A tryptophan just ahead of the two active-site cysteines is the landmark of this site on the target, an alphaproteobacterial thioredoxin. The binder is a nanobody. All structures and binding effects here come from computation, and none has been measured.

Target sequence: MKEVTDATFKSEVLNSGKPVLVKFGAEWCGPCRMLAPILEEVLAAESANFGIVSVDVDNCPKISAEYGIQSLPTMILFKGGENVAQFMGMMQKEDVISRVKEVI

Starting nanobody: EVQLVESGGGLVQAGGSLRLSCAASGSFSLNGLSRWYRQAPGKQRELVASITAGNTINYVDSVKGRFTISRDNAENTLYLQMNSLKPEDTAVYYCWDADLSIGARFYWGQGTQVTVSS

Backbone model:
């Protein structure tokens, strides 16, 4: 799962040709560490339909502030450069897939 | 809504001292992971010091031995004691805190300016 930064967010997320699920996390966030392998499985199953990238809020203060991230983990779905859905907290693989596919 | 409010910044001569304070509004307790960050003009924001719920303390190398992070549970206040200040310590200093309960929420302060003149 690719990590994006304040410098690469526009090109990797906003200008992507397909929907991108952005996971906001941090090293100190236990649930974020548990979510990571779940999202790798989602990506493996769904890479044709949407991408998944990660943002570390400690390394990316500009993007985290811009989207008002105040709790972790938080996922934001971008479609055509627009924030079209947000999901907060732990989720299972099947829930991630179904929630994203309802919107794209 | 929780807000973190920094105070204690200002103008000081090189070699001087300042103590920054950070207080939380409402019923929020500063007892989780607390940090001080700073952002100098034209630079990225950097971590300066941190203190965990278990009271493990870390500093960036450039401030070790000069800065001390502390927390007063009775006052619900986070502090940064800054001694032997140098012109390169000039920055906006930000308080930051995370509630380490389930679903980790975190909060930024508005920042306080520290200016160190030679």
């Amino acid at each position: 799962m690719k990590e994006v930064t304040d410098a690469t967010f526009k090109s990797e997320v906003l200008n992507s040709g397909k929907p991108v699920l952005v996971k906001f996390g941090a090293e100190w966030c236990g649930p974020c560490r548990m979510l990571a392998p779940i999202l790798e499985e989602v990506l493996a199953a769904e890479s044709a339909n949407f991408g998944i990238v990660s943002v570390d809020v400690d390394n990316c203060p500009k993007i985290s502030a811009e989207y008002g991230i105040q709790s972790l983990p938080t996922m934001i779905l971008f479609k055509g450069g627009e924030n079209v859905a947000q999901f907060m907290g732990m989720m299972q693989k099947e829930d991630v897939i179904s929630r994203v596919k309802e919107v794209i | 809504e929780v807000q973190l409010v920094e105070s204690g910044g200002g103008l000081v001569q090189a070699g001087g001292s300042l103590r920054l304070s950070c207080a939380a509004s409402g019923s929020f307790s500063l007892n989780g992971l607390s940090r001080w960050y700073r952002q100098a003009p034209g630079k990225q924001r950097e971590l300066v010091a941190s203190i965990t719920a278990g009271n493990t303390i870390n500093y960036v190398d450039s401030v070790k031995g000069r800065f001390t992070i502390s927390r007063d549970n009775a006052e619900n206040t986070l502090y940064l004691q800054m001694n032997s200040l140098k012109p390169e310590d000039t920055a906006v200093y930000y308080c930051w805190d995370a509630d380490l309960s389930i679903g980790a929420r975190f909060y930024w302060g508005q920042g306080t300016q520290v200016t160190v003149s030679s």

Numbering runs sequentially along each chain, with no antibody scheme. That tryptophan, the target's Trp28, initially touches the binder's Leu33 in CDR1 and Trp96, Ala98, Leu100, Ala104 and Phe106 in CDR3. The binder's Arg35 forms a salt bridge with target Asp58. Every replacement is made in the binder and judged against the current lead, at first the starting design.

## Trial 1

Do leucine 33 to methionine and alanine 104 to isoleucine improve binding?

Prediction: No, they make it worse. Both original residues touch target Trp28, and the backbone of Ala104 hydrogen-bonds to target Leu72. The variant has no reliable docked position. Crowding is plausible, but either replacement could be responsible.

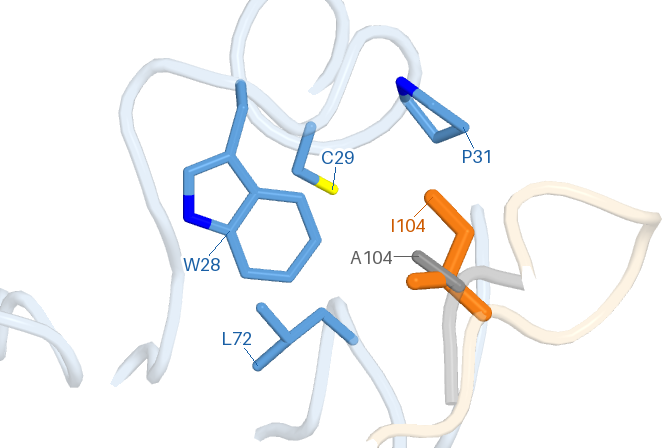
Alanine 104 to isoleucine near target Trp28 and Leu72, with the old side chain gray, the new one orange and target residues blue. Each close-up shows one of several predicted models, with close polar atoms joined by dashes; the text goes by what most predictions agree on, which may be fewer bonds.

## Trial 2

With glycine 54 to aspartate, alanine 104 to valine and phenylalanine 106 to leucine, is the nanobody a poorer binder?

Prediction: No, a better one, and it becomes the current lead. Val104 keeps the Trp28 contact and adds packing against target Leu72. Leu106 gives up target Val57 and Ile69 but still touches Trp28, Gln70 and Leu72. The backbone hydrogen bonds from binder 104 to Leu72 and binder 106 to Gln70 survive. Position 54, in CDR2, makes no lasting contact either way. Valine may fill spare room, though no replacement is isolated.

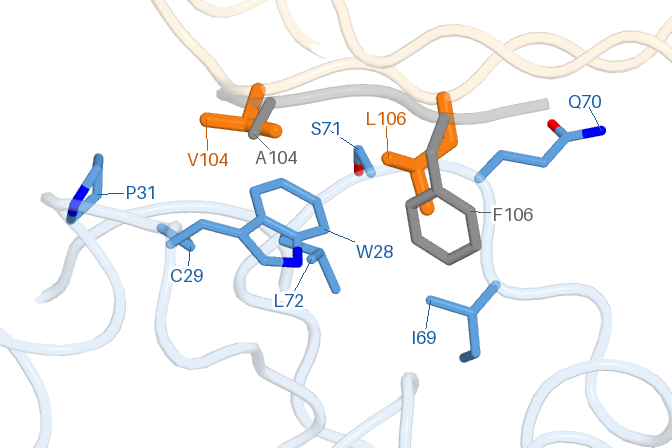
Phenylalanine 106 to leucine and alanine 104 to valine beside target Trp28, Gln70 and Leu72.

## Trial 3

Do leucine 33 to valine, valine 104 to methionine and leucine 106 to tyrosine give stronger binding, weaker binding or no change?

Prediction: Much weaker binding. All three positions border target Trp28, and the variant cannot be placed with confidence. Shortening one side chain while enlarging the others may spoil the fit around that ring.

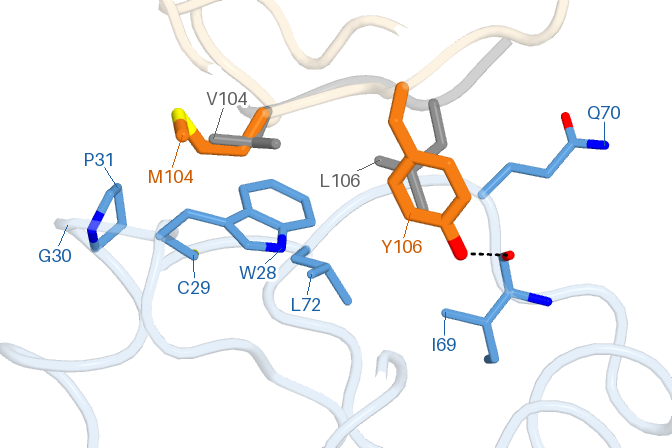
Valine 104 to methionine and leucine 106 to tyrosine near target Trp28, Gln70 and Leu72.

## Trial 4

What is the binding consequence of leucine 33 to tryptophan, valine 104 to methionine and leucine 106 to asparagine?

Prediction: Greatly reduced binding, with no dependable pose. Leu106 lies against the target's Trp28 and Leu72, nonpolar partners that may suit asparagine poorly. The added bulk at 33 and 104 could equally be the cause.

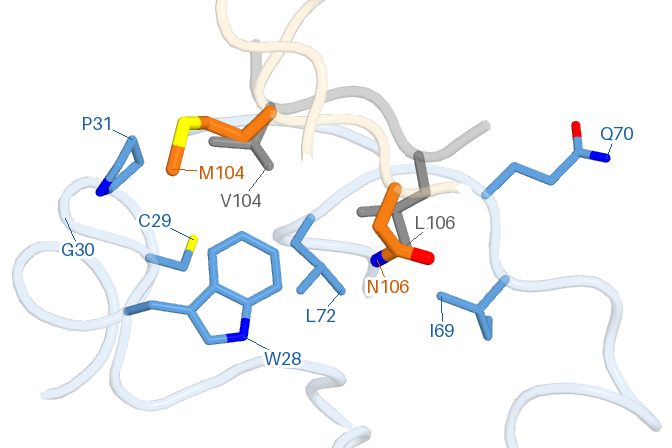
Valine 104 to methionine and leucine 106 to asparagine near target Trp28, Gln70 and Leu72.

## Trial 5

Does leucine 33 to tryptophan alone leave binding unchanged?

Prediction: No, binding falls sharply. Leucine rests against target Trp28, whereas the tryptophan variant finds no convincing pose. Its double ring is probably too large here, and this replacement could suffice to explain trial 4.

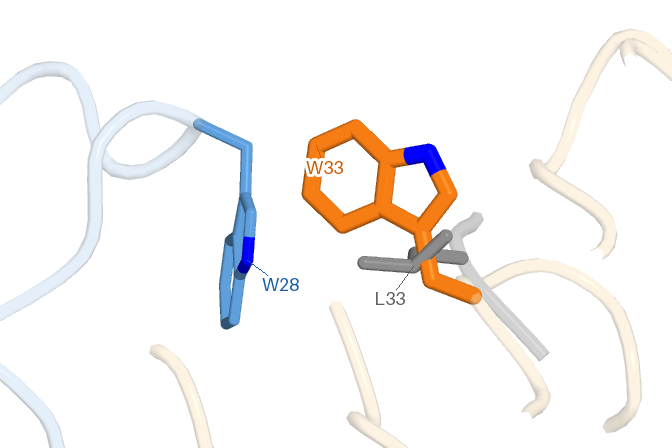
Leucine 33 to tryptophan beside target Trp28.

## Trial 6

Do valine 104 to phenylalanine, arginine 105 to leucine and leucine 106 to serine improve binding?

Prediction: No, they make it far worse, and the docking becomes uncertain. Arg105 only grazes target Gln70 and Ser71, so suspicion falls on its neighbours, which pack against Trp28 and Leu72. Phenylalanine may overfill its space while serine leaves a gap.

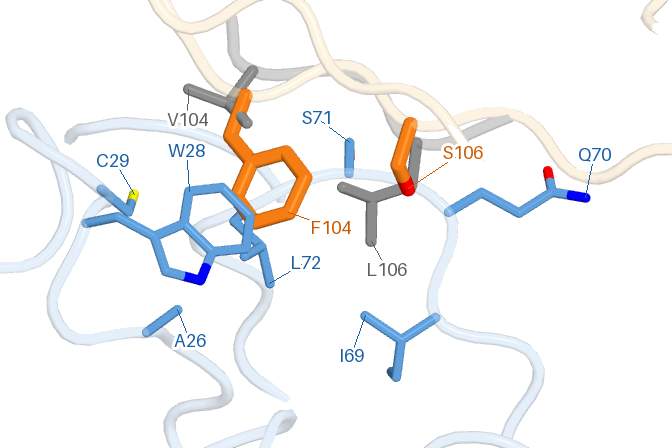
Valine 104 to phenylalanine and leucine 106 to serine, overlaid on the earlier pose near target Trp28 and Leu72.

## Trial 7

Do aspartate 99 to glutamine and leucine 100 to phenylalanine make a poorer binder than the current lead?

Prediction: No, a better binder, and both are carried forward. Position 99 has no stable target contact before or after. Phe100 meets target Trp28 as leucine did, while the binder's Val104 loses its packing on Leu72. An aromatic ring may pair better with tryptophan, but removing the charge at 99 could also matter.

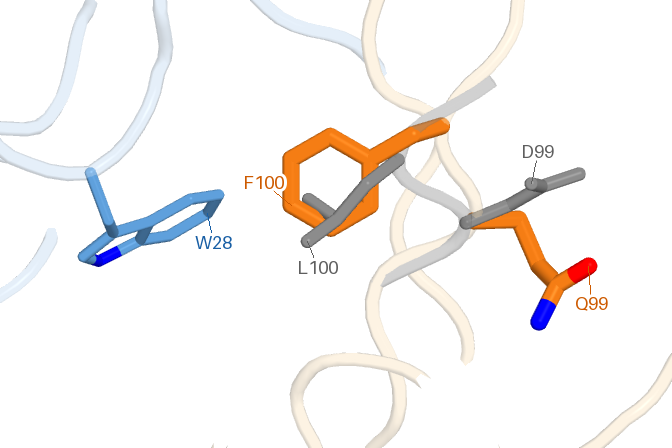
Leucine 100 to phenylalanine and aspartate 99 to glutamine, with target Trp28.

## Trial 8

Where do tryptophan 96 to leucine, arginine 105 to serine and leucine 106 to histidine belong: stronger, weaker or no change?

Prediction: Weaker by a wide margin, with no trustworthy pose. Trp96 and Leu106 both flank target Trp28. A smaller residue at one and a more polar residue at the other probably erode that hydrophobic enclosure.

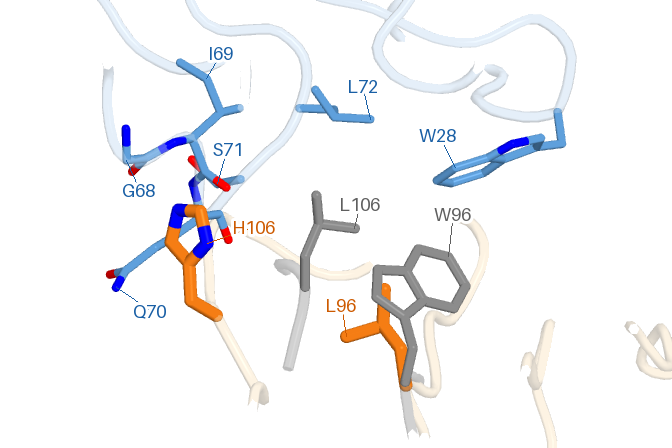
Leucine 106 to histidine and tryptophan 96 to leucine, overlaid on the earlier pose near target Trp28, Gln70 and Leu72.

## Trial 9

What happens to binding with leucine 33 to phenylalanine, isoleucine 102 to serine and valine 104 to leucine?

Prediction: It is greatly reduced, and no clear pose emerges. Ile102 only brushes target Pro31. Leu33 touches Trp28, and Val104 now sits against both Trp28 and target Cys29, so enlarging those two binder residues is the likelier problem.

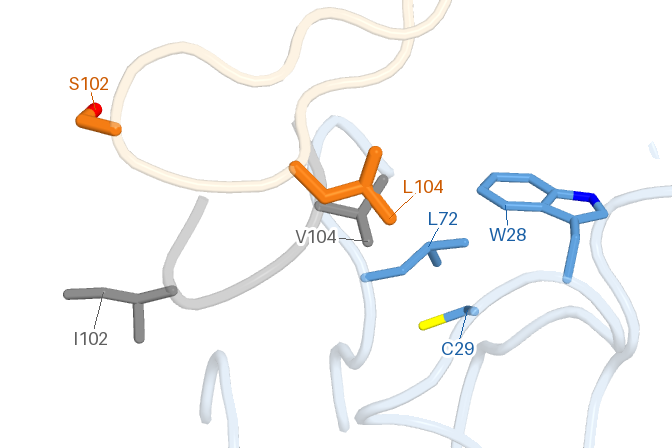
Valine 104 to leucine and isoleucine 102 to serine near target Trp28, Cys29 and Leu72.

## Trial 10

Does valine 104 to phenylalanine by itself leave binding unchanged?

Prediction: No, binding drops steeply and the pose is unresolved. Valine fits against target Trp28 and Cys29 while its backbone bonds to Leu72. A residue held this close probably has no room for a ring.

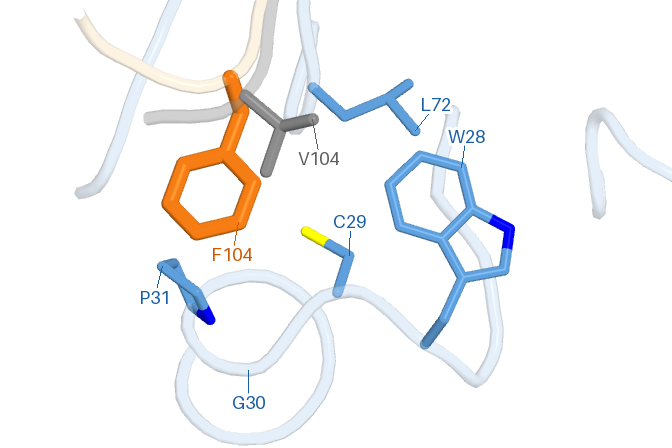
Valine 104 to phenylalanine near target Trp28, Cys29, Pro31 and Leu72.

## Trial 11

Does tryptophan 96 to leucine alone improve binding?

Prediction: No, it makes binding far worse. Leu96 loses tryptophan's hold on target Trp28. New contacts appear elsewhere: binder Arg35 packs against Trp28, binder Tyr37 hydrogen-bonds to target Asp58, and binder Arg45 meets target Pro61. These suggest a shifted nanobody, and they do not make up for the lost ring.

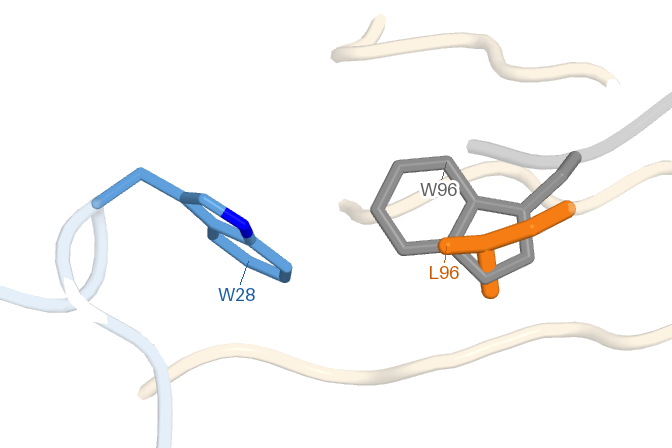
Tryptophan 96 to leucine beside target Trp28.

## Trial 12

Is the leucine 33 to glutamine variant a poorer binder than the current lead?

Prediction: Yes, a much poorer one. Glutamine still touches target Trp28, so the contacts alone do not explain the loss. Shielding its polar amide from water may be costly. Together with trial 5, this suggests that both size and hydrophobicity matter here.

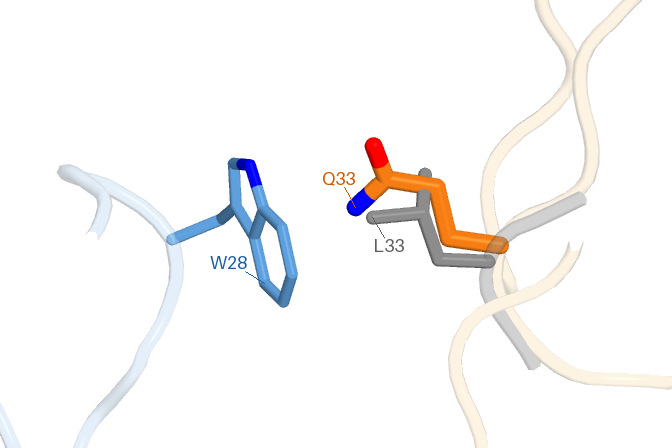
Leucine 33 to glutamine beside target Trp28.

## Trial 13

Are phenylalanine 100 to valine and valine 104 to glycine best classed as strengthening, weakening or neutral?

Prediction: Strongly weakening, with no settled pose. Both replacements strip away surface that covers target Trp28. Glycine may also loosen the stretch of backbone bonded to target Leu72.

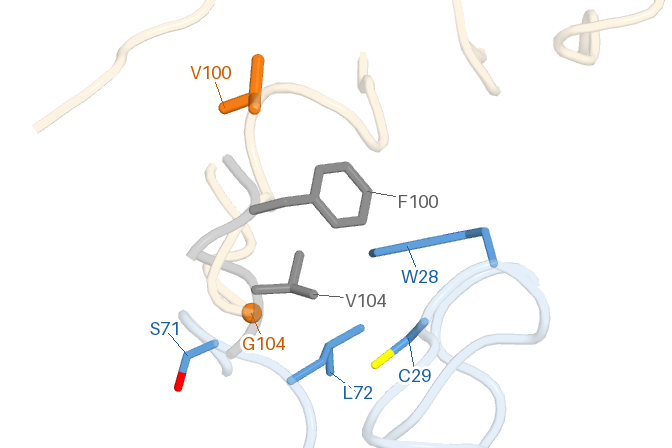
Valine 104 to glycine and phenylalanine 100 to valine near target Trp28, Cys29 and Leu72.

## Trial 14

How is binding affected by isoleucine 102 to leucine, arginine 105 to serine and leucine 106 to tryptophan?

Prediction: It is reduced. Trp106 retains leucine's contacts and adds target Val57, Ile69 and Ser71, but the binder's Ala98 loses touch with Trp28. Leu102 no longer brushes target Pro31, and Ser105 stays as peripheral as arginine. The large ring may gain its contacts at the expense of nearby packing.

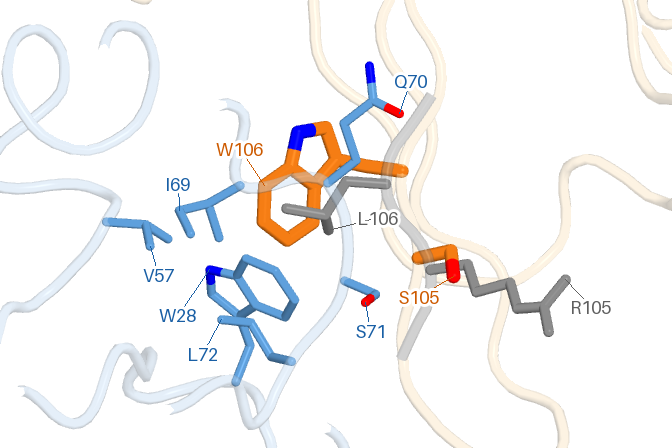
Leucine 106 to tryptophan and arginine 105 to serine near target Trp28, Val57, Ile69 and Ser71.

## Trial 15

Do alanine 98 to methionine and valine 104 to leucine leave binding unchanged?

Prediction: No, it goes down heavily, and the complex has no reliable arrangement. Both small side chains already reach target Trp28, so longer ones may push it away. Their separate effects are unknown.

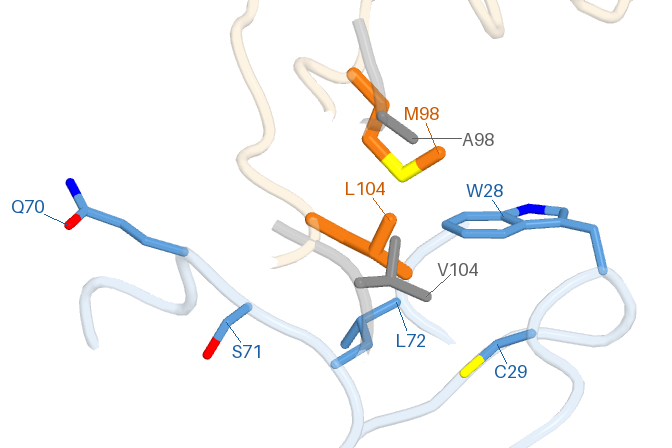
Valine 104 to leucine and alanine 98 to methionine near target Trp28, Cys29 and Leu72.

## Trial 16

Does glycine 103 to isoleucine improve binding?

Prediction: Yes, and this variant becomes the current lead. Glycine makes only glancing contact with target Leu72, whereas isoleucine packs against the target's Ser71, Met88 and Gly89. As the only replacement, it earns the credit, probably by covering unused surface away from Trp28, including a hydrophobic methionine.

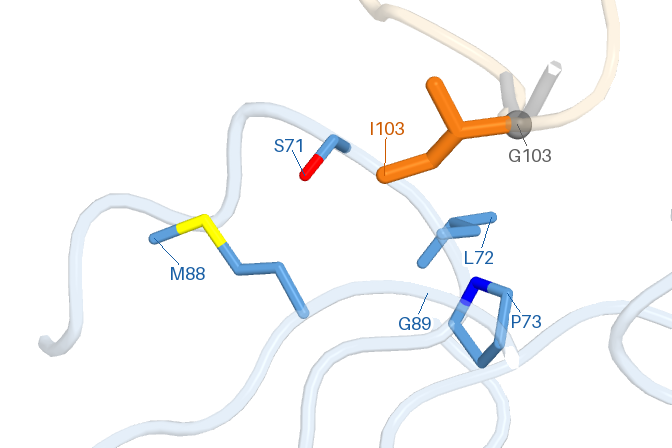
Glycine 103 to isoleucine near target Ser71, Met88 and Gly89.

## Trial 17

With arginine 35 to glycine, arginine 105 to alanine and leucine 106 to isoleucine, is the nanobody a poorer binder?

Prediction: Yes, far poorer, and it lacks a credible pose. Glycine cannot form Arg35's salt bridge to target Asp58, which is one likely cause. Isoleucine's different branching could also disturb the packing against target Trp28 and Leu72.

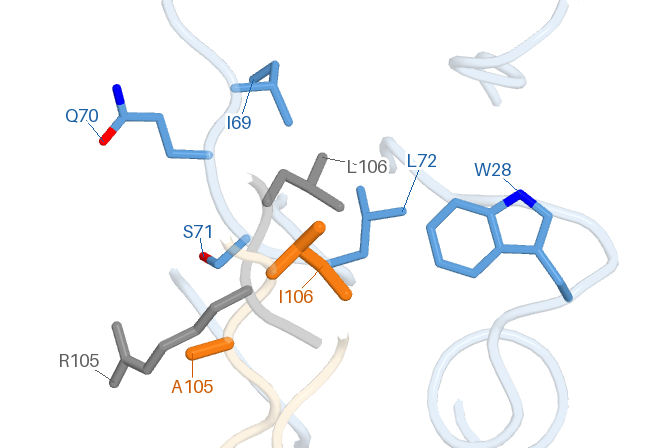
Leucine 106 to isoleucine and arginine 105 to alanine near target Trp28, Gln70 and Leu72.

## Trial 18

Do asparagine 31 to isoleucine, isoleucine 102 to proline and leucine 106 to phenylalanine give a stronger, weaker or equivalent binder?

Prediction: A weaker binder. Phe106 regains target Val57 and Ile69, binder Val104 adds target Pro31 and Leu72, and binder Arg105 packs against target Ser71. Binder position 31 stays off the interface, and Pro102 loses a faint contact with Pro31. The contacts do not account for the decline, though proline might strain CDR3.

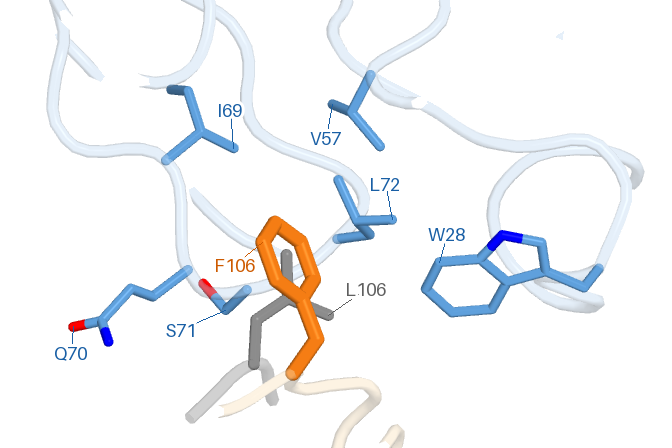
Leucine 106 to phenylalanine near target Trp28, Val57, Ile69 and Leu72.

## Trial 19

What is the binding consequence of arginine 35 to leucine and phenylalanine 100 to leucine?

Prediction: Greatly reduced binding, with no well-defined pose. Leucine at 100 docks against target Trp28 in the earlier leads, so losing the salt bridge to target Asp58 is the likelier cause, although it is not tested alone.

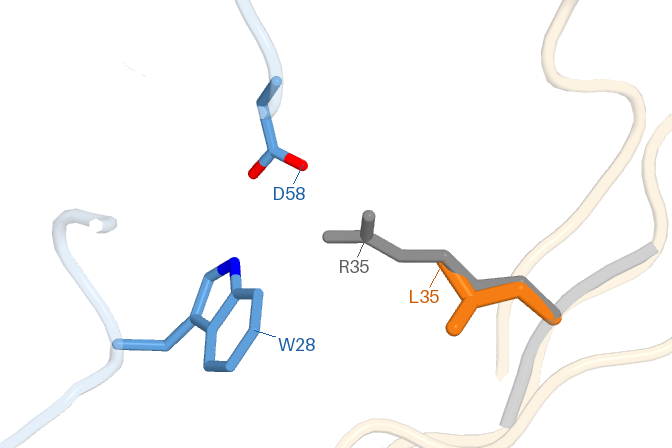
Arginine 35 to leucine, overlaid on the earlier pose near target Trp28 and Asp58.

## The resulting design

The best design is that of trial 16, which also carries the replacements from trials 2 and 7. It is predicted to bind far better than the start, with moderate confidence in the modelled interface.

Final sequence: EVQLVESGGGLVQAGGSLRLSCAASGSFSLNGLSRWYRQAPGKQRELVASITADNTINYVDSVKGRFTISRDNAENTLYLQMNSLKPEDTAVYYCWDAQFSIIVRLYWGQGTQVTVSS

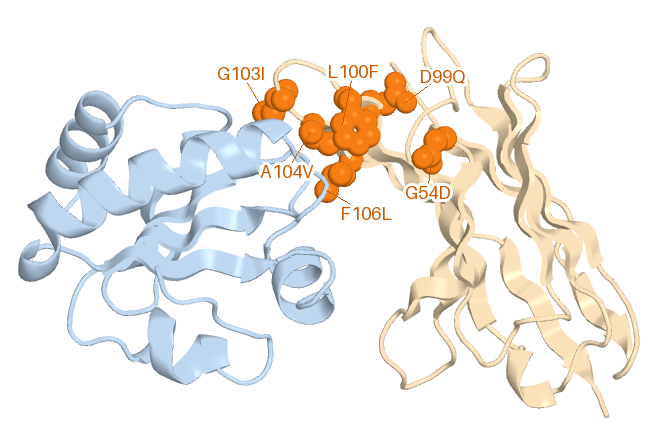
The final complex, with the target pale blue, the binder pale orange and side chains that differ from the start as orange spheres.

## What this target wants

The predictions favor a close-fitting hydrophobic enclosure for the target's Trp28, built from binder Leu33, Trp96, Ala98, Phe100, Val104 and Leu106. Single replacements give the clearest warnings: avoid a bulky ring or polar amide at 33, a smaller aliphatic residue at 96, and an aromatic ring at 104. Evidence from combined replacements is less certain, but it points to a small residue at 98, an aromatic at 100 and leucine at 106, where larger rings add contacts without a better predicted result.

Around that core, the predictions favor keeping the backbone hydrogen bonds from binder 104 and 106 to target Leu72 and Gln70, and probably a positive charge at binder 35 facing target Asp58. Added hydrophobic bulk has its clearest predicted benefit at binder 103, where isoleucine reaches the target's Ser71, Met88 and Gly89.